# Nanobody design against a nuclear transport factor 2 family protein

The target is a nuclear transport factor 2 family protein from Actinomycetota.

Target sequence: MSVHDDLLELERAAWKAFSSDGDSAAAFYEQVLARHVLMLLPGGLVIDDRAQIVDSMRGAPWTSFELSNERVLQLTEGSAVGAYQATARRGKSDYTALFNSTYVREGDSWRLAVHQQTPV

Starting nanobody, numbered sequentially rather than by an antibody scheme: QVQLVESGGGLVQAGGSLTLSCVASGRTSSNNIMGWFRQAPGKEREFVAAIFGSGGYTNYADSVKGRFTISRDDAKNTVYLQMNSLKPEETAVYYCAAKLDIFNIYHEDDYEYWGQGTQVTVSS

In silico complex, binder last:
């Protein structure tokens, strides 16, 4: 599989976990996070603590999501960025944002090192 | 399971001040995002303020900025809403809410746990 397909498969798996339950989302992130992580989130929130990141995925499940405008930018053999727009809904809540997920190779696996959300 | 109990509501004259408290119990985490919502008669529940666990980031509805202050005391599992310069249109039931995820904070459906509410009445 290409790097493009690998990264987008990881991002779709994350959204499926977000749409399942909080423990599934936390378990997914526990396995996918790189050794060093950084999240840049709306409202100027920055999280770099691994345990806090995992706990921050334990939310109410999204009932639907749609990814669009997917692109992958491979920076090196061991680093690549997946970017896309996501629209997600739960109840009457609608959330639309641009996503940037930067993955690094750790052994044979792509691991999430940087994650950024820009609401639109 | 998390339980939230609000207190501190009551009757206050316009221009006055009131402090609401919300005590959390059960399987709580200092990483929870805690928020306040309010519902006036005949209206939908609306966002008032939220406070993040780590870092202490706060967010406010535009209508309350500069007058309301949200804070937390993690040792007591308590979140406070200090309301100053209260206006009659802020008469509502005020609800405490909690969530873990960080995606969105503004809609009631973004929050998993809710208190039963406390009435605030602002007289002119």

Every structure and outcome here comes from a computational prediction, and none has been measured in a laboratory.

## Tyr57Thr, Asp109Gln and Asp110Ile

Binder Tyr57, in CDR2, rests on target Gly44 and Leu45. In CDR3, Asp109 contacts target Gly91 and hydrogen-bonds to the Lys92 backbone, while Asp110 forms a salt bridge with target Arg90 and a hydrogen bond with Ser93.

The variant is predicted to be severely damaging, so the starting design remains the parent. No reliable binding pose emerges. Isoleucine cannot reproduce the polar contacts of Asp110, which is a plausible cause, but the other swaps may contribute.

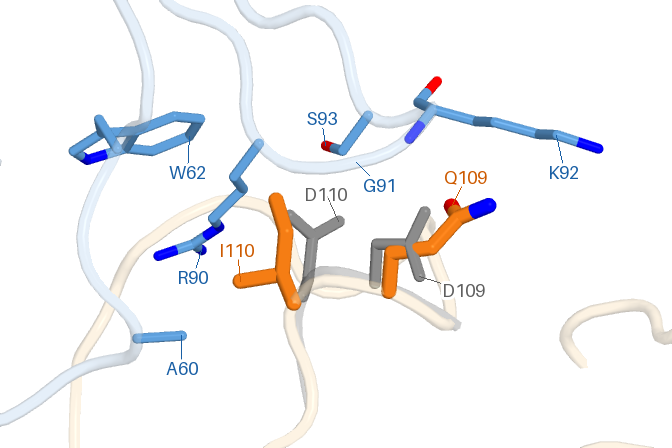
Asp109Gln and Asp110Ile laid onto the parent's pose near target Arg90, Lys92 and Ser93, with old side chains gray, new ones orange and target residues blue. Each close-up shows one of several predicted models, with close polar atoms joined by dashes; a bond that most other predictions lack is treated as absent in the text.

## Ser54Arg and Gly55Arg

Both swaps lie in CDR2, where Ser54 grazes target Leu45 and Gln52, and Gly55 has no consistent partner.

This pair is predicted to be damaging and is dropped. Binder Arg54 forms a salt bridge with target Asp49, and Arg55 just reaches target Asp48. The charges are complementary, so these contacts do not explain the decline.

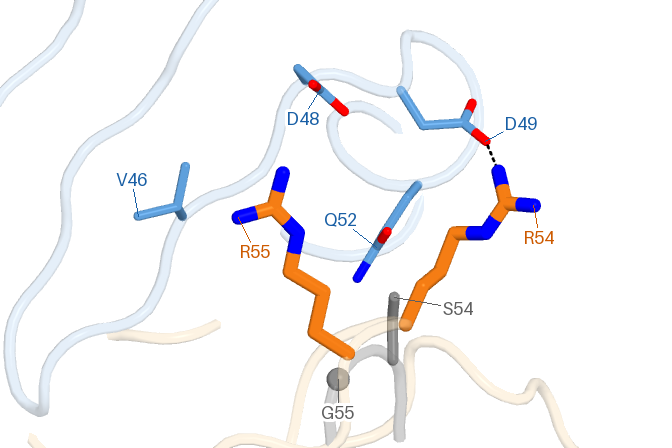
Ser54Arg and Gly55Arg beside target Val46, Asp48, Asp49 and Gln52.

## Tyr57His and Phe103Arg

Binder Tyr57 lies against target Gly44 and Leu45. Phe103, in CDR3, sits in a largely aromatic pocket formed by target Trp15, Phe18, Trp62, Tyr95, Phe99 and Gln117.

The swaps are predicted to be highly damaging, and the parent stands. The binder can no longer be placed with confidence. Burying a charge among aromatic rings is usually costly, making Arg103 the likelier culprit, although it is not tested alone.

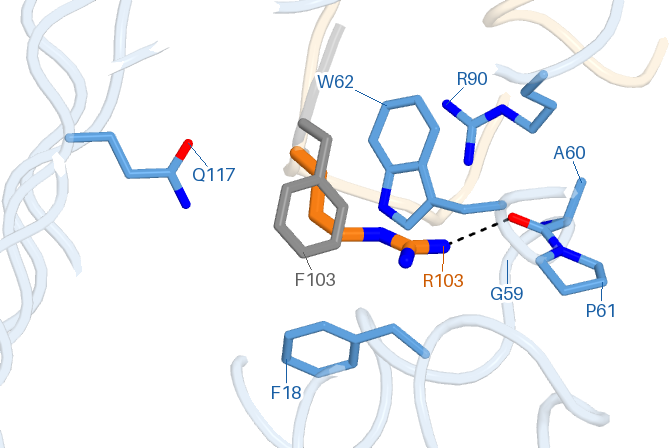
Phe103Arg with target Phe18, Trp62, Arg90 and Gln117.

## Leu100Tyr and Glu112Arg

In CDR3, Leu100 leans on target Arg58, while Glu112 contacts target Gly59 and Ala60 and hydrogen-bonds to the latter's backbone.

The variant is predicted to be tolerated, with no clear gain, and is not kept. Binder Tyr100 still meets target Arg58 and adds backbone-to-backbone hydrogen bonds with it and Gly59. Binder Arg112 bonds to the Arg58 backbone. These polar contacts use the target's main chain, which may explain why even a charge reversal is accommodated.

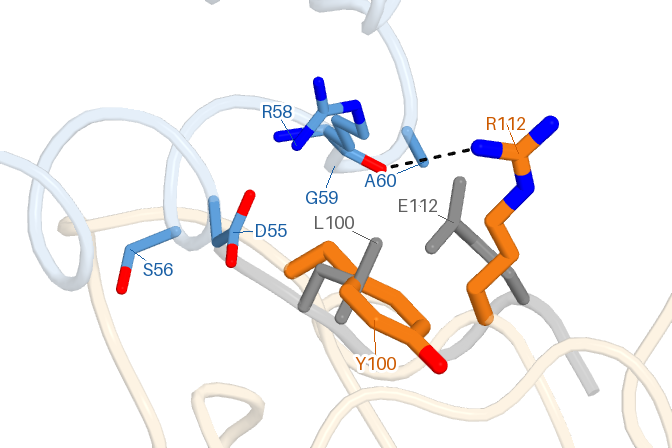
Leu100Tyr and Glu112Arg alongside target Arg58, Gly59 and Ala60.

## Phe52Thr, Lys99Arg and Asp109Gly

Phe52 in CDR2 covers target Leu45. In CDR3, Lys99 sits near the similarly charged target Arg90, and Asp109 engages target Gly91 and Lys92.

Together the swaps are predicted to be neutral, leaving the parent unchanged. Binder Thr52 retains the Leu45 contact, Arg99 brushes that same residue, and Gly109 only skims Arg90. Binder Ile33 now also meets Leu45, and binder Tyr57 shifts from target Gly44 to Val46. Such adjustments may offset the loss of the ring and the Lys92 hydrogen bond.

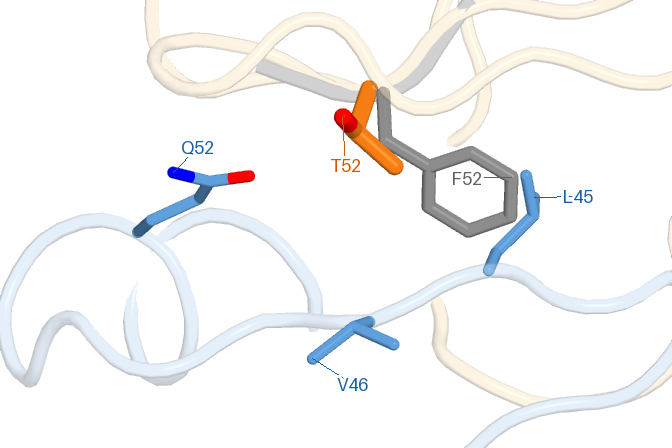
Phe52Thr near target Leu45, Val46 and Gln52, with the parent laid onto the variant's pose.

## Asp101Gln and Asp109Tyr

In CDR3, Asp101 touches target Gly59 and forms a salt bridge with Arg90. Binder Asp109 lies against target Gly91 and bonds to the Lys92 backbone.

Predicted to be severely damaging, this variant is discarded. It yields no trustworthy pose. Removing two acids beside a basic patch, especially the one paired with Arg90, is a likely reason, though the swaps are not separated here.

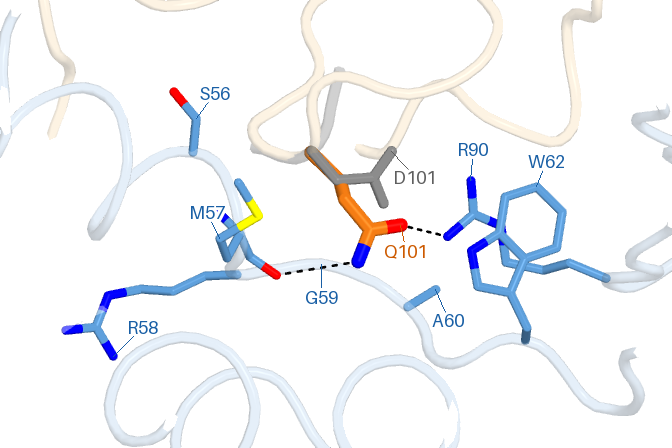
Asp101Gln with target Arg58, Gly59, Trp62 and Arg90.

## Ser29Lys and Asp109Ser

Ser29 in CDR1 lightly touches target Asp55, and Asp109 in CDR3 contacts target Gly91 and Lys92.

The combination is predicted to be damaging and is not adopted. Binder Lys29 finds no lasting partner despite the nearby acid, while Ser109 hydrogen-bonds to the backbones of target Arg90 and Lys92. The contacts offer no clear cause for the setback.

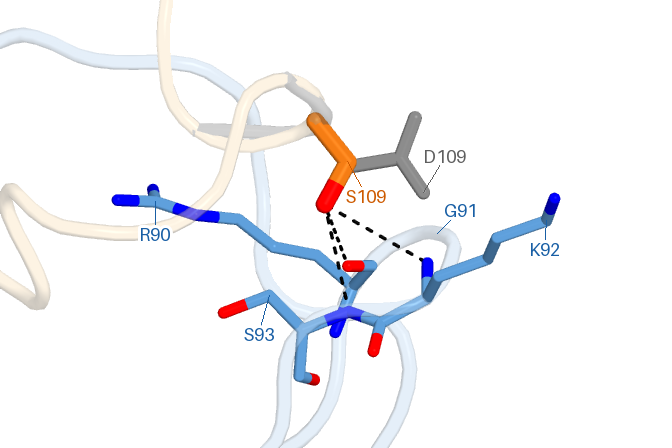
Asp109Ser beside target Arg90, Gly91, Lys92 and Ser93.

## Ser54Arg, Tyr57Gln and Asp109Tyr

In CDR2, Ser54 makes glancing contact with target Leu45 and Gln52, and Tyr57 rests on target Gly44 and Leu45. Asp109 in CDR3 meets target Gly91 and Lys92.

This variant is predicted to be advantageous and becomes the parent. Binder Arg54 pairs with target Asp49, and Gln57 keeps the Leu45 contact while hydrogen-bonding to the target Val46 backbone. Binder Tyr109 lies on target Lys92 and Ser93, which binder His107 releases. Binder Asn59 also gains a hydrogen bond to the target Gly43 backbone.

The added polar contacts along CDR2 may account for the gain. Arg54 and Tyr109 each appeared earlier in a damaging variant, so a poor combination does not rule out its individual swaps.

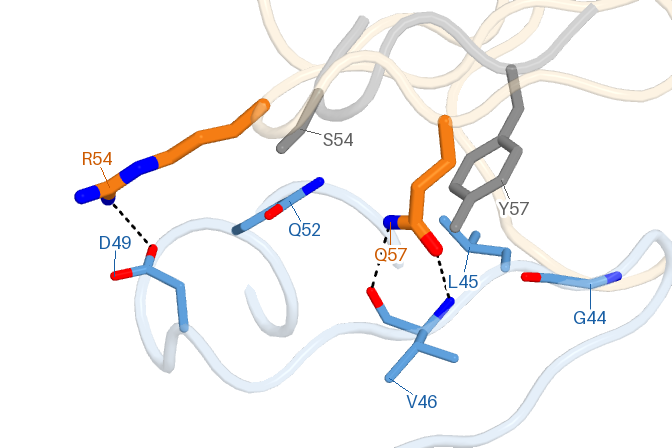
Tyr57Gln and Ser54Arg with target Leu45, Val46 and Asp49.

## Arg54Glu and Ile105His

Arg54 in CDR2 holds the salt bridge to target Asp49, and Ile105 in CDR3 sits against target Gly43.

The parent is retained, as these swaps are predicted to be damaging. Binder Glu54 loses the bridge and merely grazes target Gln52, while His105 makes only faint contact with target Pro42 and Gly43. An acid near Asp49 and looser packing at binder position 105 could both contribute.

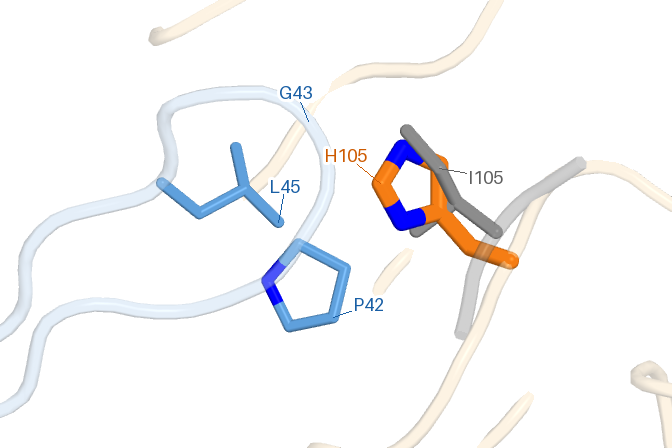
Ile105His next to target Pro42, Gly43 and Leu45.

## Gly56Ser and His107Asn

Neither Gly56 in CDR2 nor His107 in CDR3 consistently touches the target in this parent.

The pair is predicted to be advantageous, and both swaps carry forward. Binder Ser56 still has no stable partner, and Asn107 just reaches target Ser93. Binder Asp110 regains its salt bridge with target Arg90, while hydrogen bonds from binder Ser29 to target Asp55 and from the Phe103 backbone to target Tyr95 disappear. Direct contacts explain little, so the benefit may come through loop conformation.

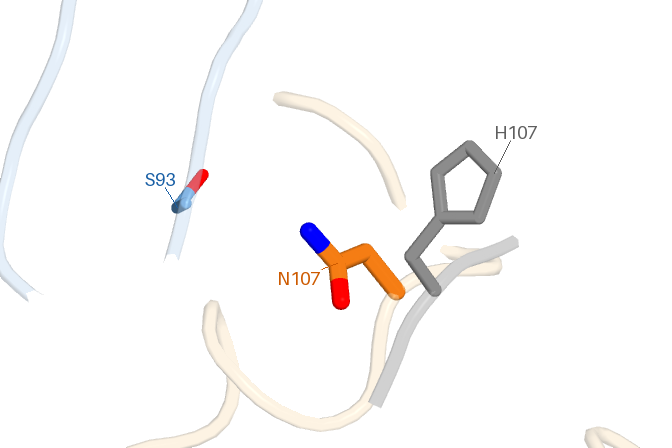
His107Asn beside target Ser93.

## Gln57Ser and Ile102Leu

Gln57 in CDR2 contacts target Leu45 and Val46 and bonds to the Val46 backbone. Ile102 in CDR3 nestles against target Leu41 and Leu45 and shares a main-chain hydrogen bond with target Ser56.

This variant is predicted to be tolerated but no better, so it is set aside. Binder Ser57 preserves the Val46 hydrogen bond, and Leu102 meets target Leu41, Ile47 and Ser56. Each replacement seems able to do much the same job as its predecessor.

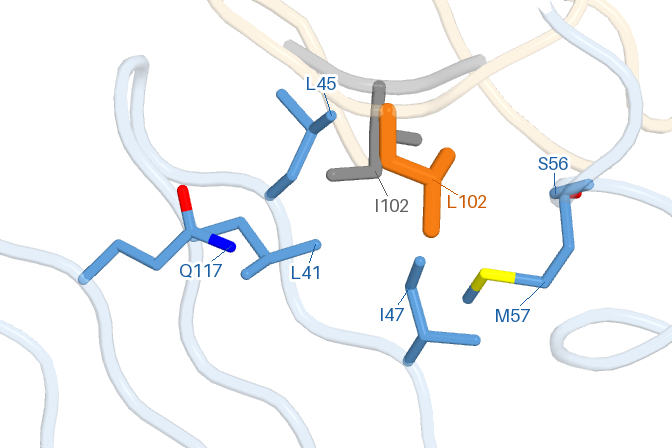
Ile102Leu among target Leu41, Leu45, Ile47 and Ser56.

## Ile102His and Phe103Leu

In CDR3, Ile102 contacts target Leu41, Leu45 and Ser56, and Phe103 occupies the target's aromatic pocket.

The effect is predicted to be strongly damaging, and neither swap is kept. Binder His102 touches target Leu41, Leu45, Ile47 and Ser56, but Leu103 retains only target Tyr95. Leucine probably fills the pocket less well than a broad, flat ring, and a polar histidine on the adjacent hydrophobic surface may add to the cost.

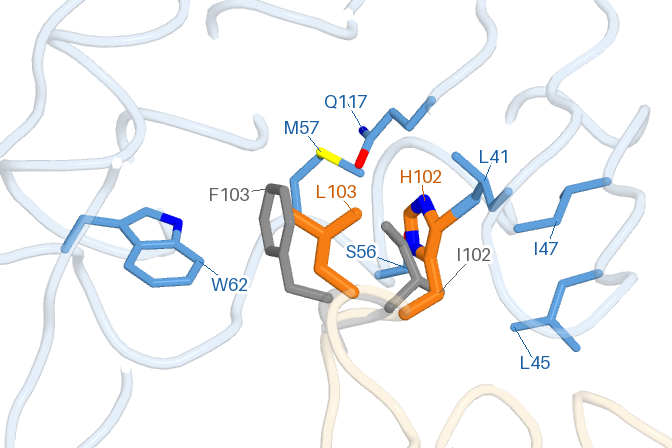
Ile102His and Phe103Leu with target Leu41, Leu45, Ile47, Trp62 and Gln117.

## Asn107Asp and Tyr109Phe

In CDR3, Asn107 brushes target Ser93, and Tyr109 lies across target Lys92 and Ser93.

The swaps are predicted to be neutral, and the parent stays. Binder Asp107 lightly touches target Ser93 and Asp94, while Phe109 keeps the tyrosine's contacts. This suggests that the ring can do its work without the hydroxyl.

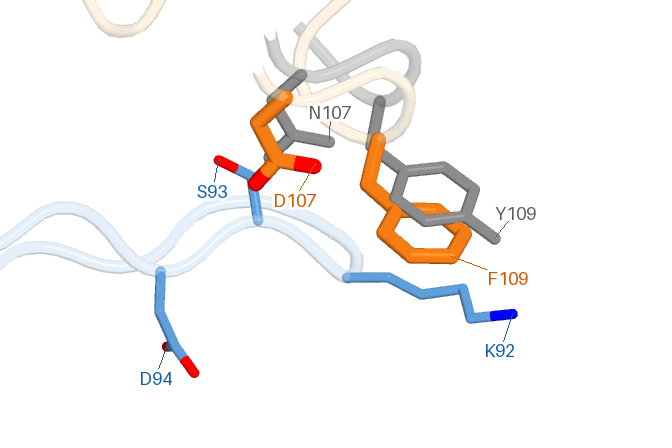
Tyr109Phe and Asn107Asp near target Lys92, Ser93 and Asp94.

## Gly55Arg and Ile102Leu

Gly55 in CDR2 makes no persistent contact. Ile102 in CDR3 rests on target Leu41 and Leu45, with a main-chain hydrogen bond to target Ser56.

Predicted to be advantageous, this variant becomes the parent. Binder Arg55 forms a salt bridge with target Asp48, and Leu102 fits against target Leu41, Leu45 and Ser56. Binder Ile105 and Tyr106 gain contacts with target Leu45 and Gly43, respectively.

The salt bridge is a plausible source of the gain, since Ile102Leu was earlier part of a neutral variant, but neither swap is isolated. Arginines at binder positions 54 and 55 were damaging in the starting design, where Arg55 scarcely reached Asp48, so their value appears to depend on the surrounding residues.

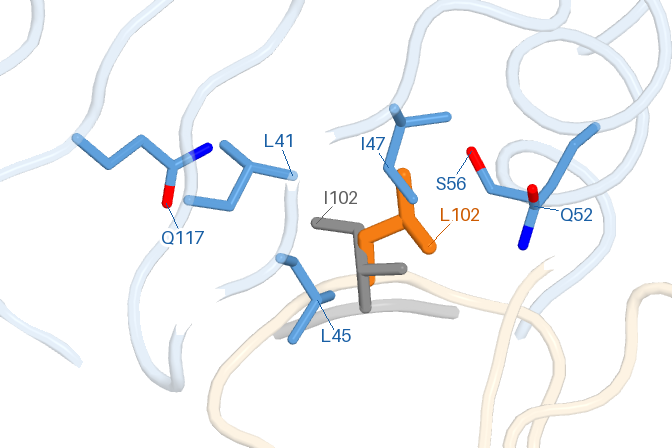
Ile102Leu surrounded by target Leu41, Leu45, Ile47 and Ser56.

## Asn31Lys, Phe52Tyr and Tyr109Glu

Asn31 in CDR1 touches target Gln52 and hydrogen-bonds to Asp55. Phe52 in CDR2 covers target Leu45, and Tyr109 in CDR3 rests on target Lys92 and Ser93.

These swaps are predicted to be severely damaging and are rejected. Binder Lys31 loses hold of the target, Tyr52 contacts target Leu45 and Ile47, and Glu109 keeps only Lys92. Binder Phe103 also loses contact with target Phe18 and Phe99, suggesting that changes at the rim can disturb its seating in the pocket. No single swap can be blamed.

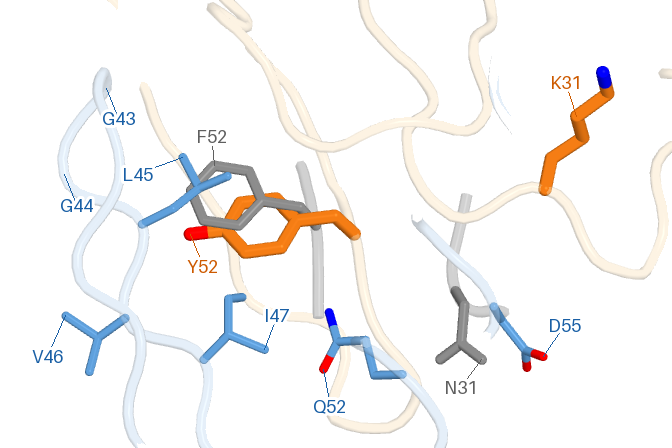
Phe52Tyr and Asn31Lys with target Leu45, Ile47, Gln52 and Asp55.

## Final design: Ser54Arg, Gly55Arg, Gly56Ser, Tyr57Gln, Ile102Leu, His107Asn and Asp109Tyr

The best design overall is: QVQLVESGGGLVQAGGSLTLSCVASGRTSSNNIMGWFRQAPGKEREFVAAIFGRRSQTNYADSVKGRFTISRDDAKNTVYLQMNSLKPEETAVYYCAAKLDLFNIYNEYDYEYWGQGTQVTVSS

Together its swaps are predicted to be strongly advantageous over the start, although confidence in the modelled interface is moderate.

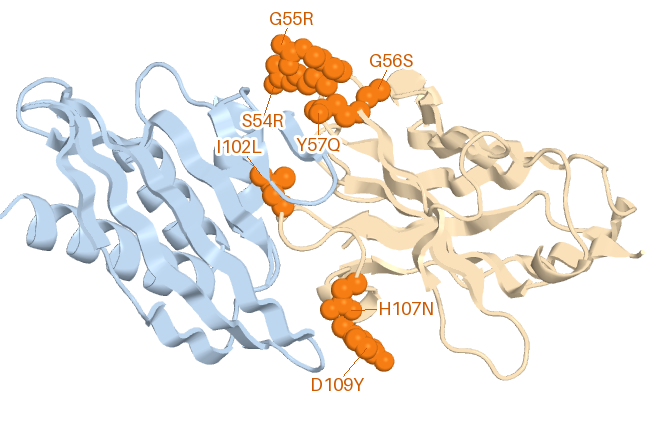
The final complex, with the target pale blue, the binder pale orange and the side chains that differ from the start as orange spheres.

## What the predictions favor

The predictions favor a hydrophobic center in CDR3: Phe103 in the target's aromatic pocket, leucine or isoleucine at 102 against target Leu41 and Leu45, and Ile105 beside target Gly43. Around it, binder Asp101 and Asp110 pair with target Arg90, and binder Asn31 hydrogen-bonds to target Asp55. An aromatic ring at binder position 109 suits target Lys92 and Ser93, while positions 100 and 112 appear permissive.

In CDR2, the favored combination places arginines at 54 and 55 opposite target Asp49 and Asp48, with a polar side chain at 57 that can bond to the target Val46 backbone. The arginines are best carried over with the accompanying swaps, since on their own they are predicted to be damaging.

The predictions argue against a charged or smaller aliphatic residue at binder position 103, removal of the acids at 101 or 110, an acid at 54, and lysine at 29 or 31. Each of these cautions is inferred from variants with several swaps.